# Residue replacements in a minibinder against a YlxR family protein

The target was a YlxR family protein from Bacillota.

Target sequence: MKTPIIKKVPMRKCVITGNQFPKKDLLRVVREPDGKVTIDDTGKVRGHGVYLCKDSDVIKAAKKKHILDRFLEIQVPDEIYDELLKKVSQGE

Starting binder sequence: PSPDERRKLLVDRYANIVLSETVAEIRAAGNKLSENEIIDIILRLGKKYGRELLRLVSPEFRPANVTAEFFLAIMRKIDAWAASQ

Backbone model:
Amino acid sequence: MKTPIIKKVPMRKCVITGNQFPKKDLLRVVREPDGKVTIDDTGKVRGHGVYLCKDSDVIKAAKKKHILDRFLEIQVPDEIYDELLKKVSQGE
Amino acid sequence: PSPDERRKLLVDRYANIVLSETVAEIRAAGNKLSENEIIDIILRLGKKYGRELLRLVSPEFRPANVTAEFFLAIMRKIDAWAASQ
């Protein structure tokens, strides 16, 4: 087996599609210990975090079906999905 | 068929399989599944068949794009089925 010398890129799974992407290409949503749900641009917010791919159609479908609720174990406000959609369009 | 046409045909075929198996699980449970339980079935089957789909499509297509297309195709079929009930 050959082990090439390459930079290790942190990979995370999009909870919706099950695919792995570089962490920097994903959006992180966190339920903080106090129950507040936030979008974590730093990767350092403490809490229960999940990652989503930066795909507006997938995020729209997740909003329609409230898919994040099951992964964060709390009702996620629609405003969080709307903010995710804004970040995808702004971070092109 | 072109790689693009083949991908679209495979996506539709596997989305139909996910729909059929999801409906079968719903009916086996006597239509007593919650929306959350149904979505869990969809996500589980979507990941299963998404892996098979990715083995078959041309490697020129990014896995992220193929699986997003697949997920959306599944959701459209589930919504249409639900509306027909």

All structures and binding outcomes described here were predicted by computation, and none was measured.

## 1. Ala64 to Val and Ala68 to Tyr

Replacing Ala64 with Val and Ala68 with Tyr in binder helix 3 gave a large predicted loss against the starting design, which served as the template. Ala64 had rested against target Phe21, while Ala68 had grazed target Thr17, Asp55 and Val58. The candidate could not be placed reliably on the target. Larger side chains may not have fitted where the helix approached so closely, although neither replacement was tested alone.

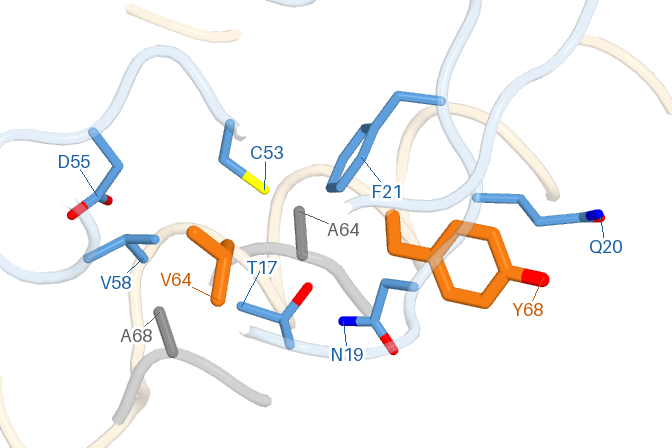
Ala64 to Val and Ala68 to Tyr near target Thr17, Phe21, Asp55 and Val58, with old side chains in gray, new ones in orange and target residues in blue. Only one of the repeated predictions is pictured each time, with dashes for its possible hydrogen bonds; some don't hold up in repeat predictions, and the text doesn't count them.

## 2. Asp79 to Glu

Asp79 to Glu, in helix 3, produced a large predicted loss. In the template, the aspartate formed salt bridges with target Lys64 and Lys65, whereas the candidate had no dependable binding geometry. Because glutamate kept the negative charge, its additional methylene group may have been the difficulty.

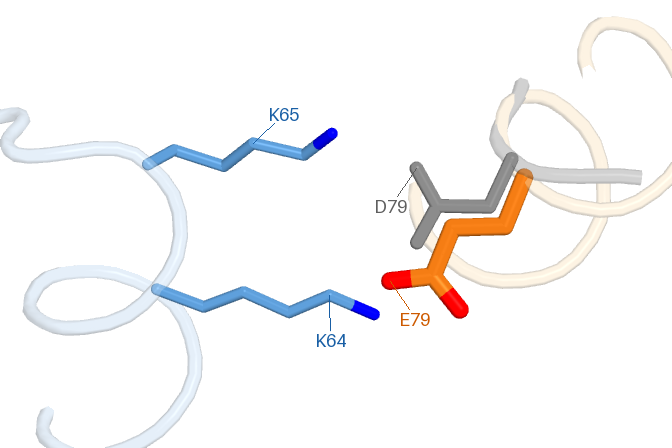
Asp79 to Glu beside target Lys64 and Lys65, with the candidate overlaid on the template's pose.

## 3. Glu35 to Gln and Leu43 to Trp

This candidate combined Glu35 to Gln with Leu43 to Trp in helix 2 and showed a large predicted loss. Glu35 had made marginal contact with target Lys65 and Arg70, and Leu43 had lain against target Phe71. No convincing complex emerged. The bulky indole may have crowded a site suited to leucine, or removing an acid may have weakened attraction to the nearby basic residues.

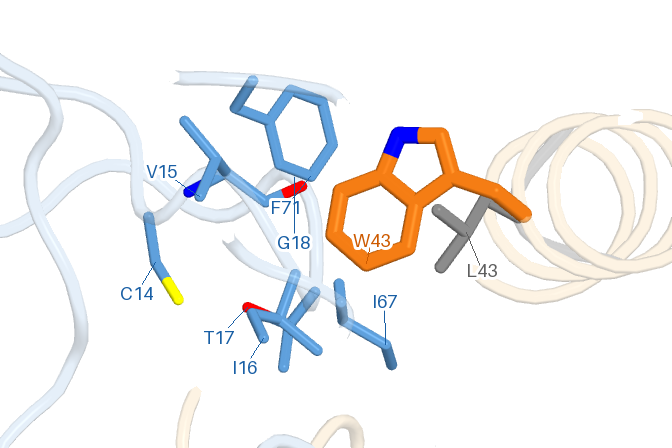
Leu43 to Trp, superimposed on the template's pose, near target Ile16, Thr17, Ile67 and Phe71.

## 4. Pro63 to Ile

Changing Pro63 to Ile, in the loop before helix 3, led to a large predicted loss. The proline had no persistent contact with the target, so lost contacts did not explain why the candidate's placement became uncertain. An effect on the loop's shape was possible.

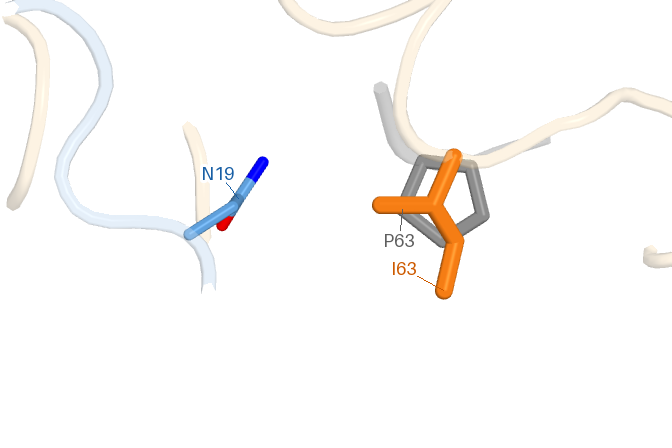
Pro63 to Ile, shown with target Asn19.

## 5. Leu43 to Ile and Leu72 to Phe

With Leu43 to Ile in helix 2 and Leu72 to Phe in helix 3, the outcome was a large predicted loss. The leucines had contacted target Phe71 and Asp57, respectively, and the candidate adopted no well-defined position. Both replacements remained hydrophobic, which suggested that side-chain shape mattered at one or both sites. Isoleucine branches closer to the backbone, and phenylalanine adds a rigid ring.

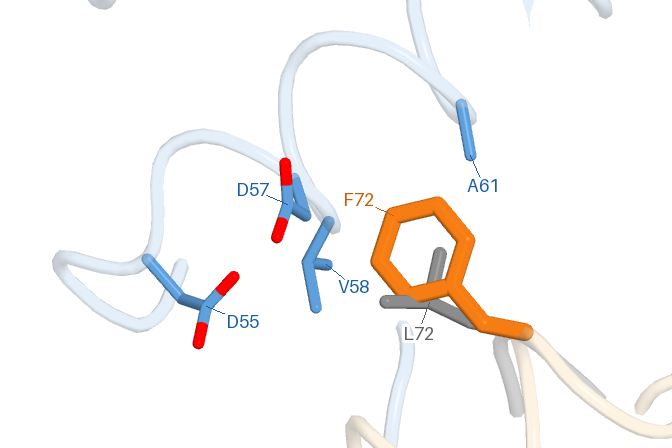
Leu72 to Phe near target Asp55, Asp57, Val58 and Ala61, overlaid on the template's pose.

## 6. Asp79 to Ser

Asp79 to Ser resulted in a large predicted loss, and the binder's position on the target was left unresolved. Serine is small and polar but uncharged, so it could not have reproduced the salt bridges to target Lys64 and Lys65. Together with the glutamate result, this suggested that this template depended on both the charge and the length of aspartate.

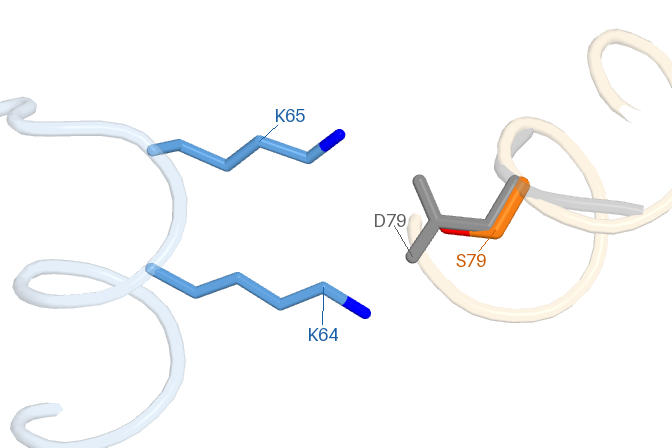
Asp79 to Ser with target Lys64 and Lys65, drawn in the template's pose.

## 7. Asp79 to Ile

For Asp79 to Ile, the predicted loss was large. A branched hydrocarbon replaced the carboxylate that had paired with target Lys64 and Lys65, and no trustworthy bound arrangement was obtained. A nonpolar side chain was presumably a poor partner for the charged ends of those lysines.

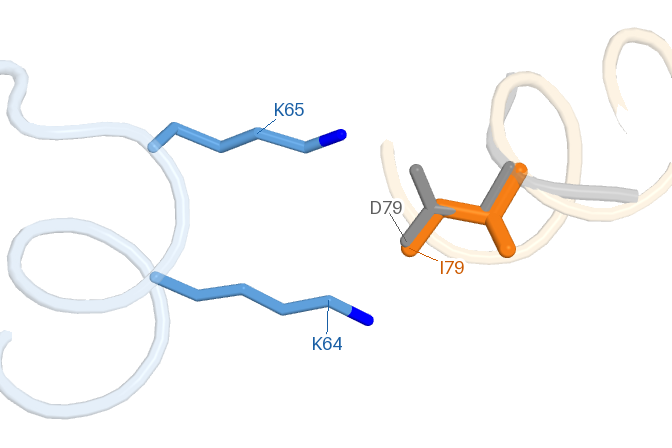
Asp79 to Ile, laid onto the template's pose next to target Lys64 and Lys65.

## 8. Leu54 to Tyr and Asp79 to Arg

Pairing Leu54 to Tyr in helix 2 with Asp79 to Arg brought a large predicted loss. Leu54 had only brushed target Asn19, and the candidate's contacts could not be assigned with confidence. Arginine would have put a positive charge near target Lys64 and Lys65, making repulsion plausible, but the tyrosine's contribution remained unknown.

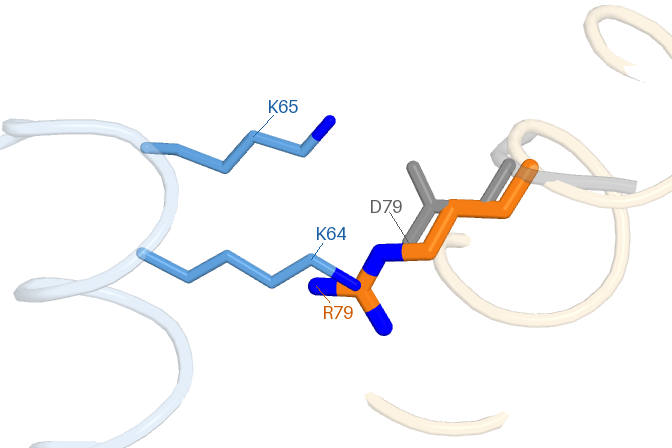
Asp79 to Arg near target Lys64 and Lys65, superimposed on the template's pose.

## 9. Ile39 to Thr

Ile39 to Thr, in helix 2, gave a predicted loss, though a smaller one than the preceding candidates. Both side chains lay against target Arg70, so the contact itself survived. Threonine is smaller and more polar, and it probably offered less hydrophobic surface to the aliphatic part of that arginine.

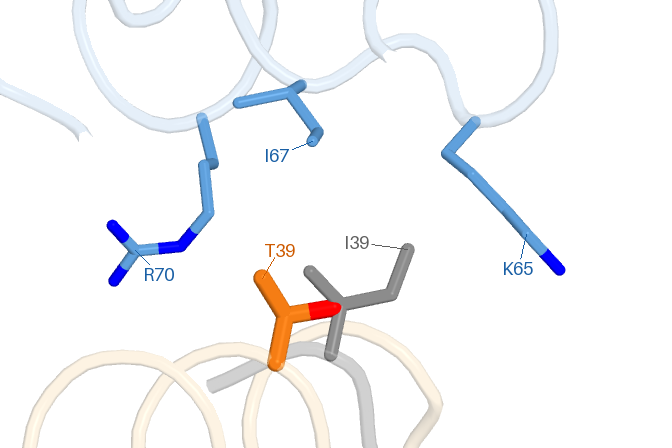
Ile39 to Thr among target Lys65, Ile67 and Arg70.

## 10. Thr67 to Asn and Asp79 to Gln

Two helix 3 replacements, Thr67 to Asn and Asp79 to Gln, together caused a large predicted loss. Binder Thr67 had sat against target Thr17 and Asn19, but the candidate yielded no reliable interface for comparison. Neutral glutamine could not have kept the salt bridges to target Lys64 and Lys65. That was consistent with the earlier losses at position 79, although the asparagine may also have contributed.

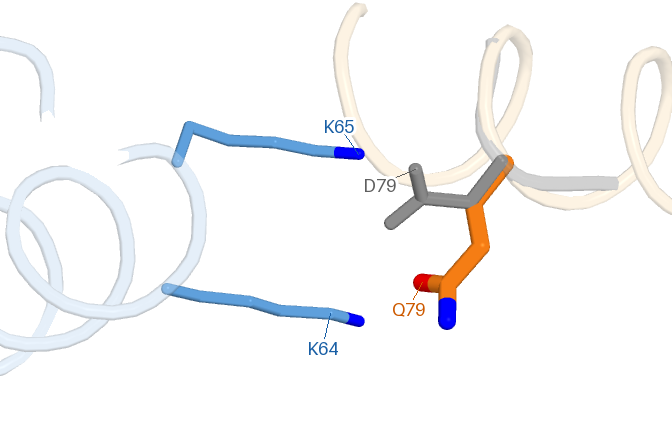
Asp79 to Gln beside target Lys64 and Lys65, overlaid on the template's pose.

## 11. Gly46 to Thr and Pro63 to Thr

Gly46 to Thr in helix 2, combined with Pro63 to Thr in the loop, gave a predicted gain, and this candidate became the template. Neither original residue had touched the target consistently. Thr46 now lightly contacted target Ile16 and Thr17, and Thr63 just reached target Phe21. Elsewhere, binder Leu54 settled against target Asn19 and Phe21, while binder Phe71 lost its packing with target Ala61.

Binder Asp79 also lost both salt bridges, so those pairings were evidently not required in every arrangement. Closer engagement of the target segment from Ile16 to Phe21 may have compensated, but the gain could not be assigned to either threonine alone.

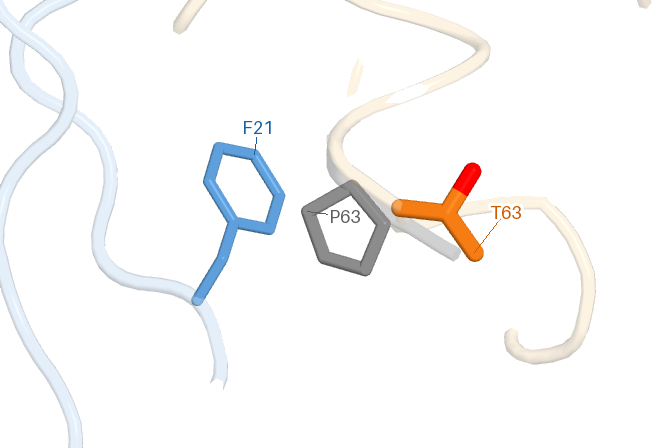
Pro63 to Thr near target Phe21, with the earlier binder laid onto the candidate's pose.

## 12. Thr67 to Ala

Thr67 to Ala, in helix 3, yielded a predicted gain and was carried into the template. The threonine had by now been resting against target Thr17 and Phe21, and alanine kept both partners, so the contacts did not explain the difference. A methyl group may have fitted this close approach more easily, with no hydroxyl to bury.

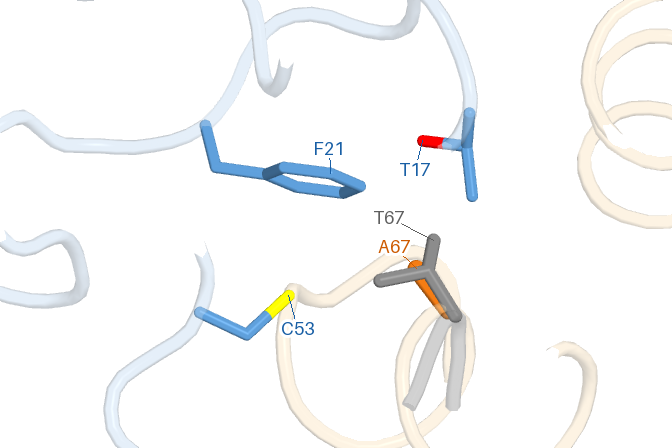
Thr67 to Ala with target Thr17, Phe21 and Cys53.

## 13. Met75 to Tyr

Exchanging Met75 for Tyr in helix 3 incurred a large predicted loss. Tyrosine retained the methionine's contact with target Lys65 and added one with target Ala61, which binder Phe71 also regained. However, binder Arg51 came close to the similarly charged target Lys13. That repulsion, or a poorer fit of the rigid ring in place of flexible methionine, may have outweighed the extra packing.

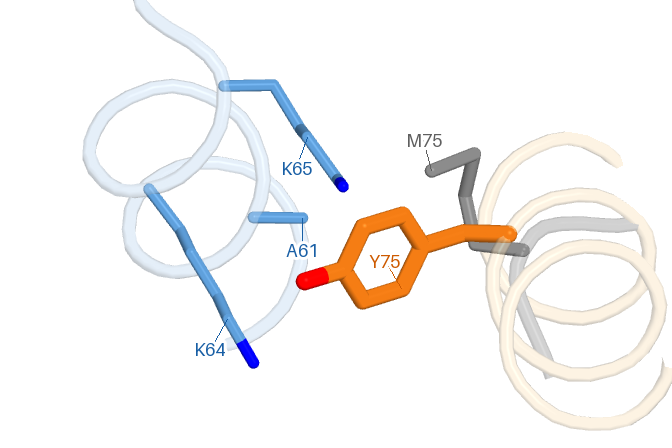
Met75 to Tyr beside target Ala61, Lys64 and Lys65.

## 14. Arg51 to Pro

Arg51 to Pro, in helix 2, left predicted binding essentially unchanged, and the template kept its arginine. Arg51 had skimmed target Asn19, whereas proline made faint contacts with target Thr17, Gly18 and Asn19. Binder Thr46 gained packing against target Thr17, but binder Asn36 lost its backbone hydrogen bond with target Arg70. These changes may have offset one another, and proline's tendency to disrupt helices carried no evident net cost.

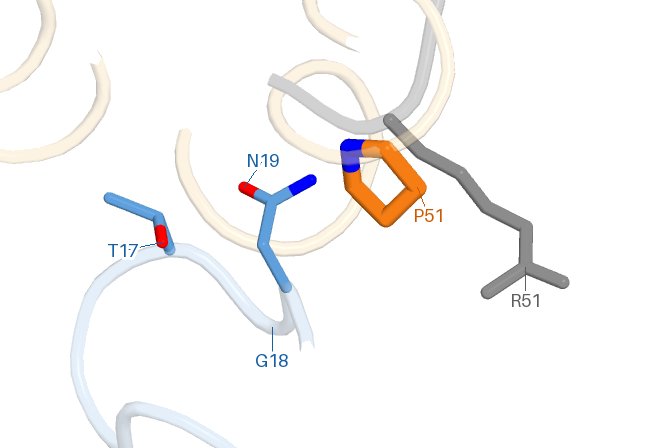
Arg51 to Pro alongside target Thr17, Gly18 and Asn19.

## 15. Lys47 to Gly

Lys47 to Gly, in helix 2, produced a large predicted gain and was incorporated into the template. The lysine had donated a hydrogen bond to the backbone of target Val15 and lain against target Ile16 and Thr17. Glycine made only light contact with target Thr17, Gly18 and Asn19. Meanwhile, binder Thr46 gained packing against target Thr17, and target Ile67 was now met by binder Ile39 instead of binder Phe71.

Removing the long side chain may have let helix 2 seat better against the target loop. Any such benefit apparently exceeded the cost of the lost hydrogen bond and of glycine's low helix propensity.

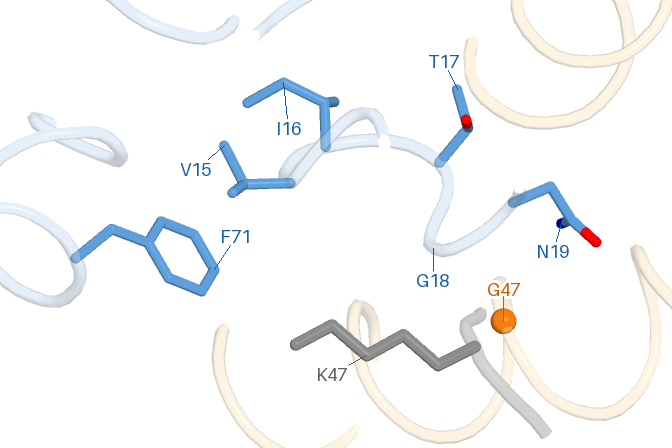
Lys47 to Gly near target Val15, Ile16, Thr17, Gly18 and Asn19.

## 16. Ala67 to Lys and Leu72 to Ala

The combination of Ala67 to Lys and Leu72 to Ala in helix 3 showed a large predicted loss and was not retained. Ala67 had fitted against target Thr17 and Phe21, and Leu72 against target Asp57 and Val58. The candidate had no credible bound position. Lysine may have forced bulk and charge into a tight site, while alanine may have left a gap at position 72; the two effects were not separated.

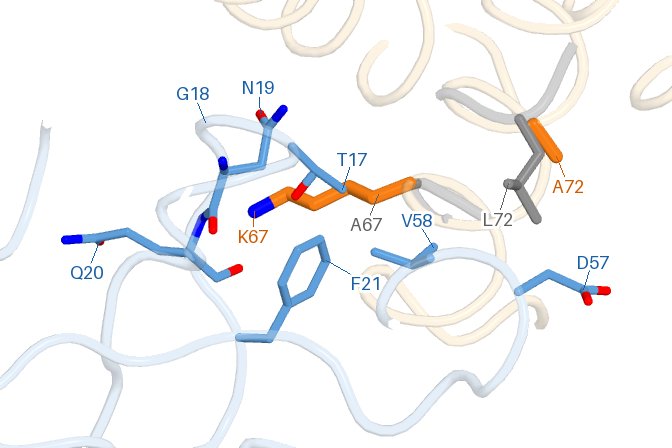
Ala67 to Lys and Leu72 to Ala, overlaid on the template's pose, with target Thr17, Phe21, Asp57 and Val58.

## The resulting design and the target's preferences

The best design was candidate 15, which carried Gly46 to Thr, Lys47 to Gly, Pro63 to Thr and Thr67 to Ala. It showed a large predicted gain over the starting binder, and its interface was modelled with confidence.

Final binder sequence: PSPDERRKLLVDRYANIVLSETVAEIRAAGNKLSENEIIDIILRLTGKYGRELLRLVSPEFRTANVAAEFFLAIMRKIDAWAASQ

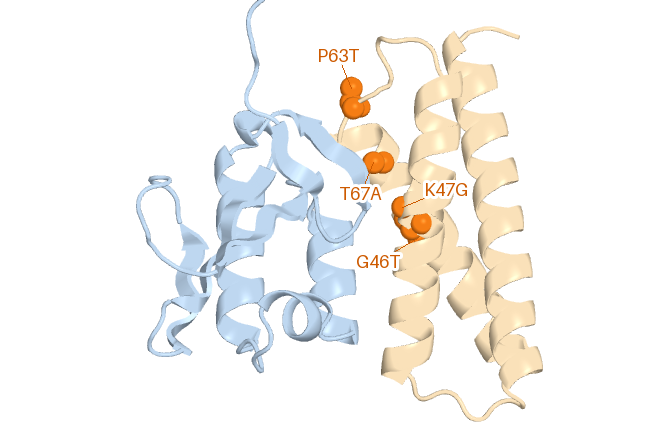
The whole final complex, with the target in pale blue, the binder in pale orange and side chains that differ from the start as orange spheres.

The predictions favored a binder that met the target's basic helical surface with acidic and polar groups beside aliphatic ones. Binder Glu35 paired with target Lys65, while binder Asp40 and Asn36 held target Arg70 through a salt bridge and hydrogen bonds. Binder Ile39, against target Lys65, Ile67 and Arg70, was preferred to threonine, and binder Met75, against target Lys65, was preferred to tyrosine. Further hydrophobic packing came from binder Leu43 on target Ile16 and Phe71, binder Phe71 on target Ile16 and Val58, and binder Leu72 on target Asp57 and Val58.

Opposite the target segment from Ile16 to Phe21, the predictions mainly favored small side chains. Binder Gly47 and Ala67 were each supported by a single replacement, whereas Thr46 and Thr63 were supported only as a pair. Binder Ala64 and Leu54 covered target Phe21, and binder Ala68 met target Asp55 nearby. Binder Arg51 formed a hydrogen bond to the backbone of target Gly18, although an earlier template had tolerated proline there.

The predictions disfavored every candidate that introduced an aromatic ring, though only Tyr75 was tested alone. They also disfavored isoleucine at binder position 63 and the paired replacements that enlarged positions 64, 67 or 68. Every candidate that replaced Asp79 in the starting binder gave a large predicted loss, so retaining it was the cautious choice even though its salt bridges later disappeared. Overall, the predictions favored compact residues where the helices approached the target most closely, preserved hydrophobic packing around them, and acids facing target Lys65 and Arg70.